Mutating a nanobody against a bacterial lipoyl-binding domain-containing protein

Target, a lipoyl-binding domain-containing protein from bacteria: MAIVEIPAPMTGSIKELLVAVGDSVTEGQELLFLESMKMEIPVESPSAGTITEILVEPPQPVDEGALLIRLEA

Starting nanobody binder, numbered sequentially along the chain: QLQLVESGGGLVQPGGSLRLSCEASGFTEKSFFDYWYRQAPGKQRELVAFIIGRTTRGYADSVKGRFTISRDNAKNTVYLQMNSLRPEDTAIYYCAKLYLLEGPADLYWGKGTPVTVSS

Structure prediction before any mutation:
Amino acid sequence: MAIVEIPAPMTGSIKELLVAVGDSVTEGQELLFLESMKMEIPVESPSAGTITEILVEPPQPVDEGALLIRLEA
Amino acid sequence: QLQLVESGGGLVQPGGSLRLSCEASGFTEKSFFDYWYRQAPGKQRELVAFIIGRTTRGYADSVKGRFTISRDNAKNTVYLQMNSLRPEDTAIYYCAKLYLLEGPADLYWGKGTPVTVSS
């Protein structure tokens, strides 16, 4: 099994979480919305797996590269 | 082993077009975070365009409507189509990927491809 970490793609703030710890997700599934550049940017899972940690909550500012979510693939 | 190689830069007249390419090797299929940055002499490196995930694209205000980012997963290549070029677009253009190995997330950078827009 592998741990997959999902980082913030850019500096912004967390707008909305779309998943919870324990959820199964698929590749490309939207996990949260990040507000940046006057846009709501969906942050997608790079793989299928199970959400094991959510490290952020709205409304939270985040820097590019900050870890947001871990999942087990 | 991880490598990003840019190409397609060069000298072009104002109003012209260039297509930059960024070929990736050694990366796993876990990264969907692709970027183009540029750095003009004496200035900070700035984000120009991004593709995040499958469908989300964005652009700096200074290039909206002129530049288009795209990705060809079969070739592990990201493109930047630059139209209606202006002298202020002169810079070294870098592709980057936000990539996770066992450890902290990092941006991995190409070597850069210079673009000069001059009459």

All structures here are computer models, and the effects on binding are predicted from them, not measured.

Variant 1. The binder takes F33M in CDR1 and R57P in CDR2, and computed binding goes down. In the starting design, F33 rests against target P7 and P9, while R57 only grazes target M39. The variant cannot be placed reliably on the target. Losing the ring or constraining the backbone with proline could each be responsible. The starting design stays.

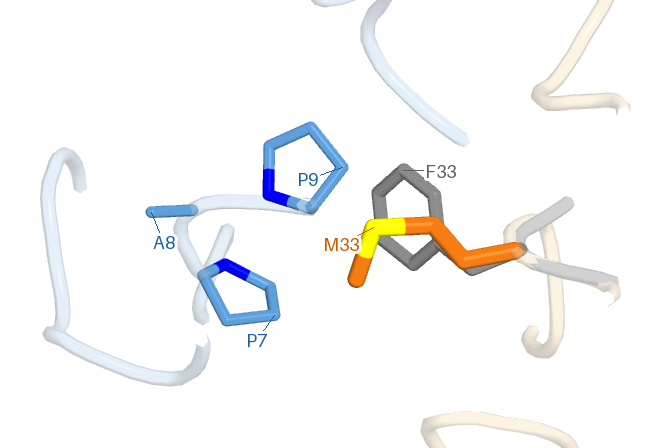
F33M, with the variant laid onto the earlier design's pose, shows the old side chain in gray, the new in orange and target P7, A8 and P9 in blue. Only one of the repeated predictions is pictured each time, with dashes for its possible hydrogen bonds; the text counts only contacts that most of the models share.

Variant 2. L98I alone, in CDR3, lowers computed binding and is dropped. The leucine lies against target P7 and P9, but with isoleucine the model finds no dependable arrangement. The two are equal in size, so branching next to the backbone may fit poorly here.

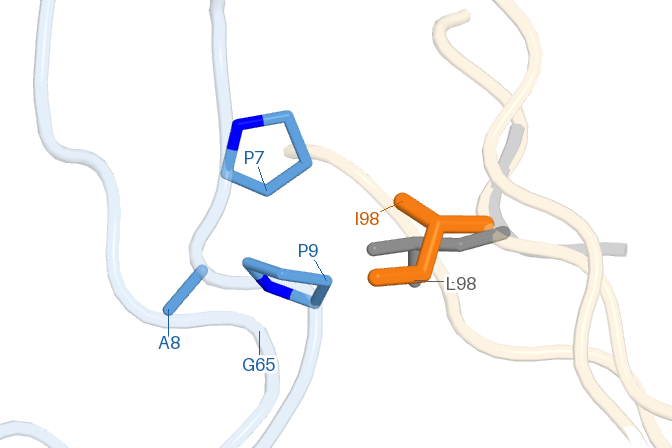
L98I is shown with target P7, A8, P9 and G65.

Variant 3. With F33Y and the CDR2 mutation T55R, computed binding goes up. Y33 keeps the ring contacts with target P7 and P9 and adds a hydrogen bond to the P7 backbone. Binder position 55 only brushes target E44 before and after. The new bond is the likelier explanation, though neither mutation is tested alone. Both carry forward.

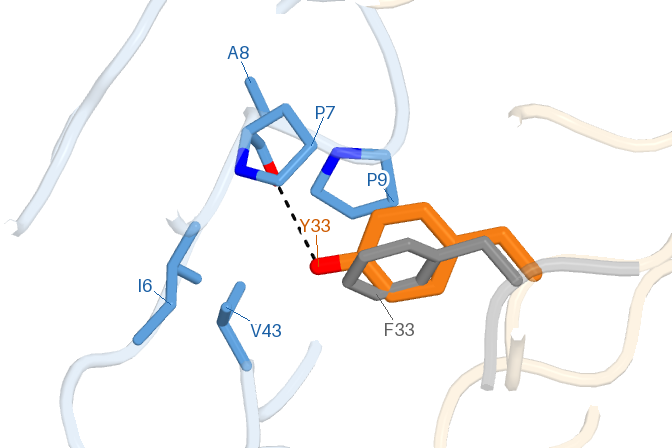
F33Y appears beside target P7, P9 and V43.

Variant 4. R54I in CDR2 raises computed binding and is kept. The arginine forms a salt bridge with target E27 and touches G28. Isoleucine gives up both, but still leans on target E27 and keeps the backbone hydrogen bond to target E44. A compact nonpolar side chain may cost less to hold in place than a flexible, hydrated arginine.

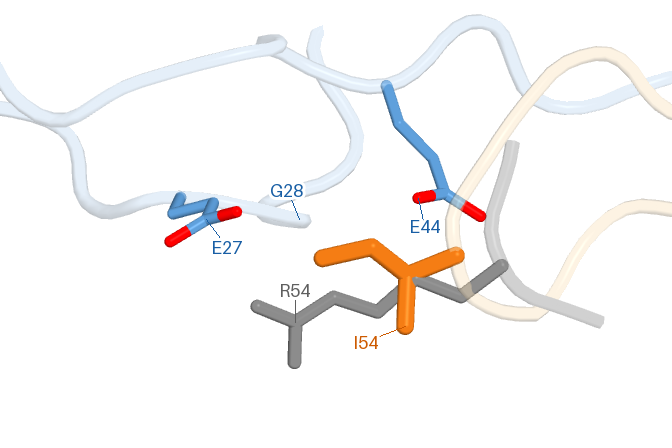
R54I is drawn with target E27, G28 and E44.

Variant 5. Pairing I52L in CDR2 with Y99A in CDR3 sends computed binding up. L52 stays against target P9 but leaves I41, and binder position 99 has no lasting contact in either form. Elsewhere, binder I54 reaches target G28, while binder F32 and L98 lose target P7 and G65, respectively. These shifts do not clearly explain the gain. Both mutations join the best design so far.

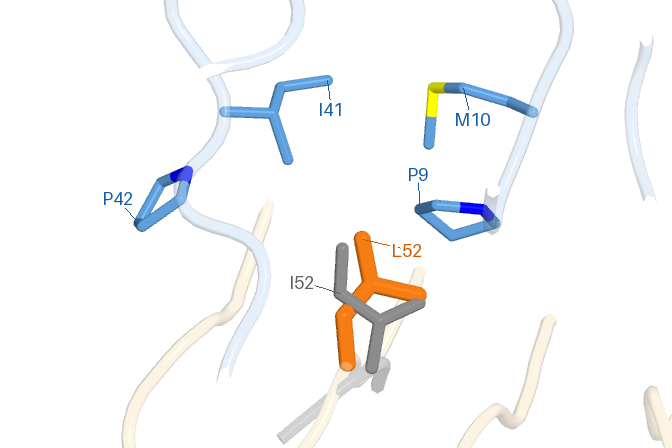
I52L is shown among target P9, M10, I41 and P42.

Variant 6. Y33H comes with L107R in CDR3, and computed binding falls sharply. H33 loses the hydrogen bond and packing at target P7 and scarcely reaches P9. Binder F32 and I54 also lose contacts. R107, where leucine only skims target E64, gains a salt bridge to it and a hydrogen bond to the target P9 backbone. These gains apparently cannot offset the losses around the smaller, more polar histidine. Neither mutation is kept.

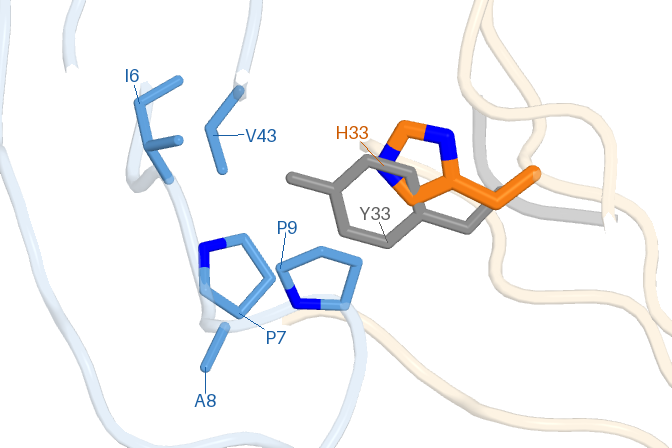
Y33H is drawn near target P7, P9 and V43.

Variant 7. CDR3 receives L98M, P104E and A105G, and computed binding rises. At this stage L98 contacts only target P7, whereas the longer, unbranched M98 spans P7, P9, E64 and G65. G105 trades alanine's contact with target P7 for a backbone-to-backbone hydrogen bond with G65. E104 just reaches target G65 and L67, where proline has no steady contact. A more flexible loop may settle closer to the target, but the credit belongs to the set, and all three carry forward.

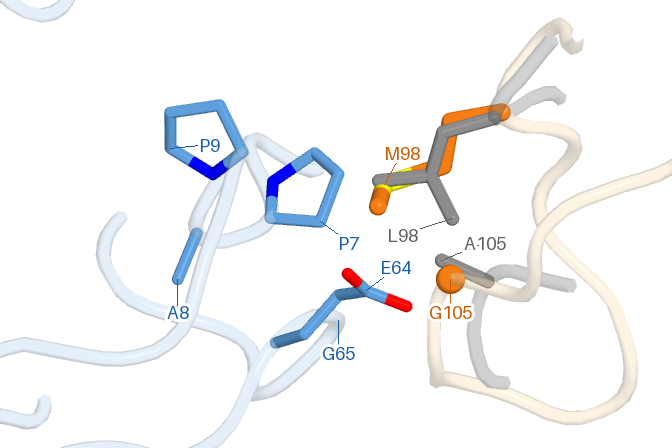
L98M and A105G appear with target P7, P9, E64 and G65.

Variant 8. T56R in CDR2 plus M98K takes computed binding far down, and both are discarded. In the best design so far, T56 touches target P42 and hydrogen-bonds to E44, while M98 covers target P7 and P9. The variant has no trustworthy placement. Burying a charge against prolines and crowding a small polar site are both plausible causes.

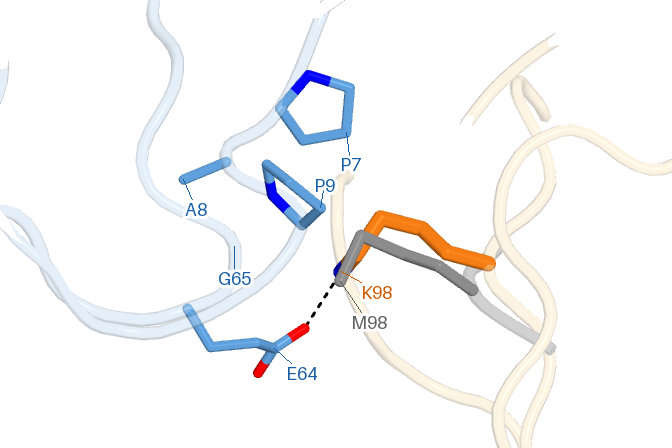
M98K is shown with target P7, P9, E64 and G65.

Variant 9. After I54L and L107K, computed binding is about the same. L54 reproduces isoleucine's contacts with target E27, G28 and E44, suggesting that either shape fits. K107 adds a salt bridge to target E64, but binder L100 leaves target E5 and binder G105 loses its bond to target G65. Gains and losses may cancel, and the mutations are not adopted.

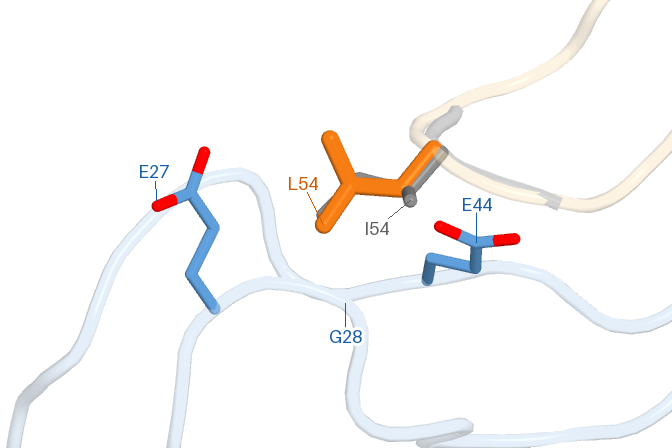
I54L appears beside target E27, G28 and E44.

Variant 10. K30S in CDR1 leaves computed binding essentially unchanged. The lysine's salt bridge to target E27 disappears, and serine makes no lasting contact in its place. The bridge seems to contribute little, as is common where water competes for the charges. K30 stays.

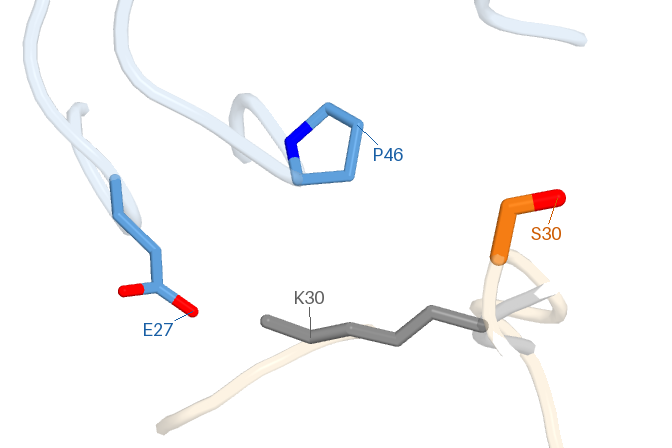
K30S is drawn with target E27 and P46.

Variant 11. Y35I in CDR1 is combined with G53F and Y59F in CDR2, and computed binding drops steeply. Y35 lies against target P9 and hydrogen-bonds to its backbone, whereas I35 has no hydroxyl and hardly reaches it. F53 gains contact with target P46, but binder F32 loses target E44 and S45. Binder position 59 remains marginal at target M39. The lost tyrosine or the bulk replacing glycine could explain the drop. None is retained.

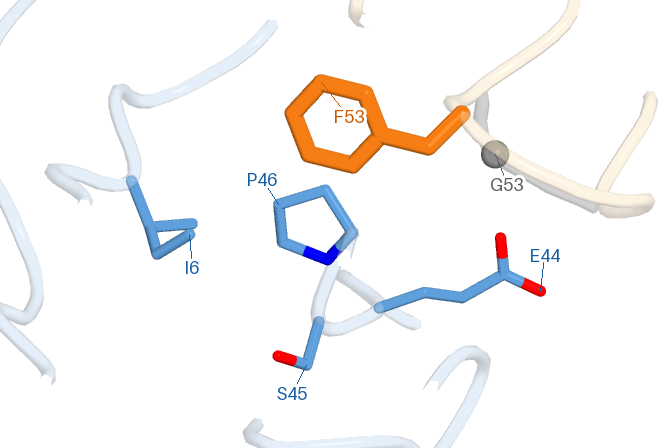
G53F is shown near target E44, S45 and P46.

Variant 12. Together, F50L and T56L in CDR2 cause a large fall in computed binding. The F50 ring meets target M10 and M39, while L50 only grazes M10. L56 still touches target P42 but lacks threonine's hydrogen bonding to E44. Binder L47 also loses target M37, and binder R55 its backbone bond to target E44. Both the nonpolar and polar losses probably matter, and the pair is set aside.

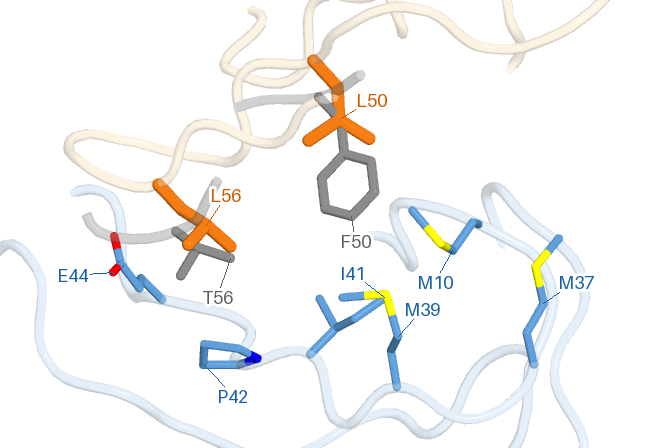
T56L and F50L appear with target M10, M37, M39, P42 and E44.

Variant 13. K30S and L107K are now combined, and computed binding holds level. The binder gives up its salt bridge to target E27 and gains one to target E64. Binder F32 slips off target E44 and S45, and binder M98 off target P9. Since K30S alone is neutral, K107 appears to bring no net benefit. The best design so far stands.

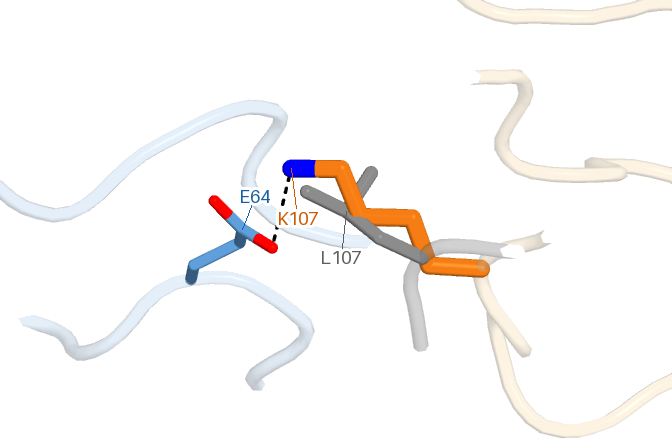
L107K is drawn beside target E64.

Variant 14. With F32R in CDR1 and L107K, computed binding hardly moves. R32 exchanges the ring's contacts along target E44, S45 and P46 for a salt bridge to E27, and K107 swaps packing for a salt bridge at target E64. Charge pairing seems to make up for the lost packing without surpassing it. Neither carries forward.

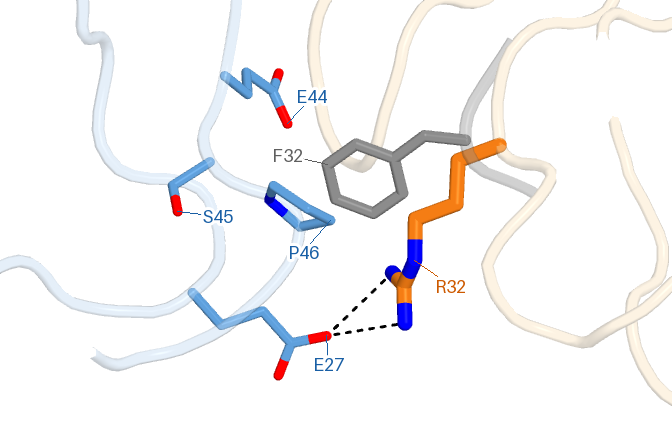
F32R is shown with target E27, E44, S45 and P46.

Variant 15. The reversion G105A, along with L107K, makes little difference to computed binding. A105 regains target P7 at the cost of the backbone bond to G65. K107 again pairs with target E64, and binder M98 loses target P9. Glycine at binder position 105 therefore looks dispensable, at least alongside K107. The variant is not taken up.

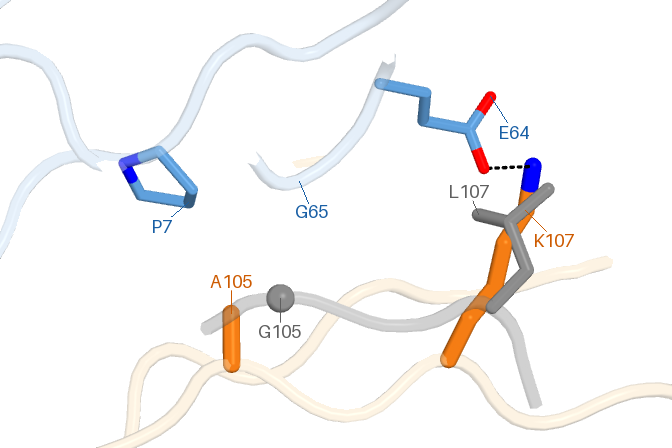
G105A and L107K appear near target P7, E64 and G65.

Variant 16. F32T and L107E leave computed binding about where it is. T32 loses the ring's hold on target E44 through P46, and E107 puts a negative charge near target E64. CDR3 contacts shift: binder L100 leaves target E5 and gains P46, binder L101 gains target V4 and P46, and binder M98 loses target P9 and G65. This rearrangement may compensate, or the mutated positions may simply matter little. Neither mutation is kept.

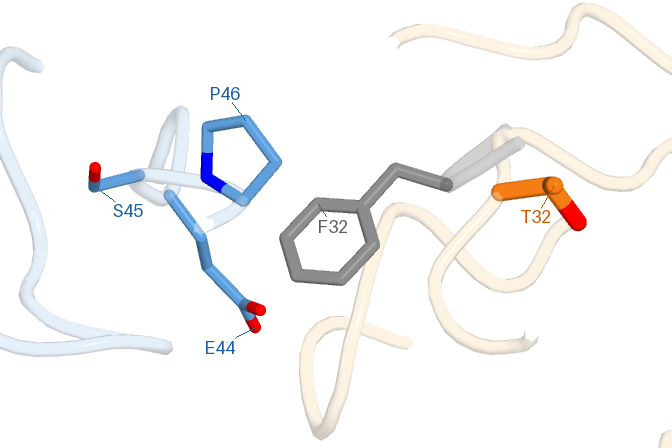
F32T is drawn with target E44, S45 and P46.

Variant 17. Y33N and Y35G, with G103A in CDR3, bring computed binding down by a wide margin. The tyrosines they replace cover target P7 and P9 and hydrogen-bond to the backbone there, whereas G103 only skims target E5 and L67. No reliable complex emerges for the variant. Removing both rings is the likeliest cause, though it is not isolated, and all three mutations are rejected.

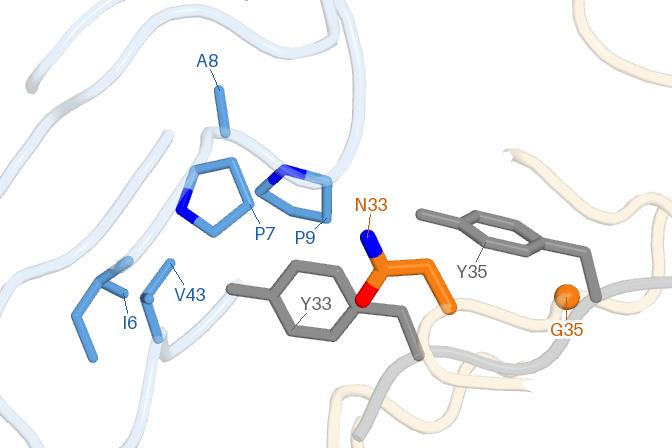
Y33N and Y35G are shown with target P7, A8, P9 and V43.

The overall best is variant 7, which carries F33Y, I52L, R54I, T55R, L98M, Y99A, P104E and A105G. Its interface is modelled with confidence, and its computed binding is far above that of the starting design.

Final sequence: QLQLVESGGGLVQPGGSLRLSCEASGFTEKSFYDYWYRQAPGKQRELVAFILGIRTRGYADSVKGRFTISRDNAKNTVYLQMNSLRPEDTAIYYCAKMALLEGEGDLYWGKGTPVTVSS

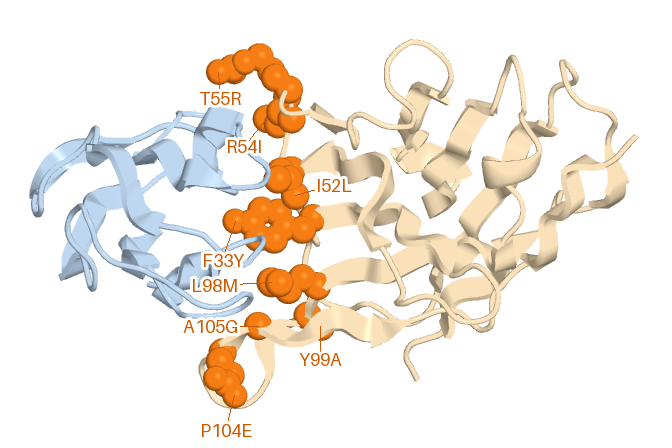
The whole final complex shows the target in pale blue and the binder in pale orange, with side chains that differ from the start as orange spheres.

Against this target, the predictions favor covering its P7 and P9 while hydrogen-bonding to their backbone. Tyrosines at binder positions 33 and 35 do both, and a flexible nonpolar methionine at 98 extends the cover to target E64 and G65. In CDR2, they favor aromatic F50 against the target's methionines, L52 against target P9, isoleucine or leucine at 54, and small, polar T56 bonding to target E44. Most of these preferences are inferred from mutations made in groups.

Binder positions 30, 32, 105 and 107 are more tolerant, and extra salt bridges to target E27 or E64 bring no net predicted gain. The changes to avoid are isoleucine at binder position 98 and, on the evidence of combined mutations, lysine at 98, smaller side chains at 33, 35 or 50, and bulky ones at 53 or 56.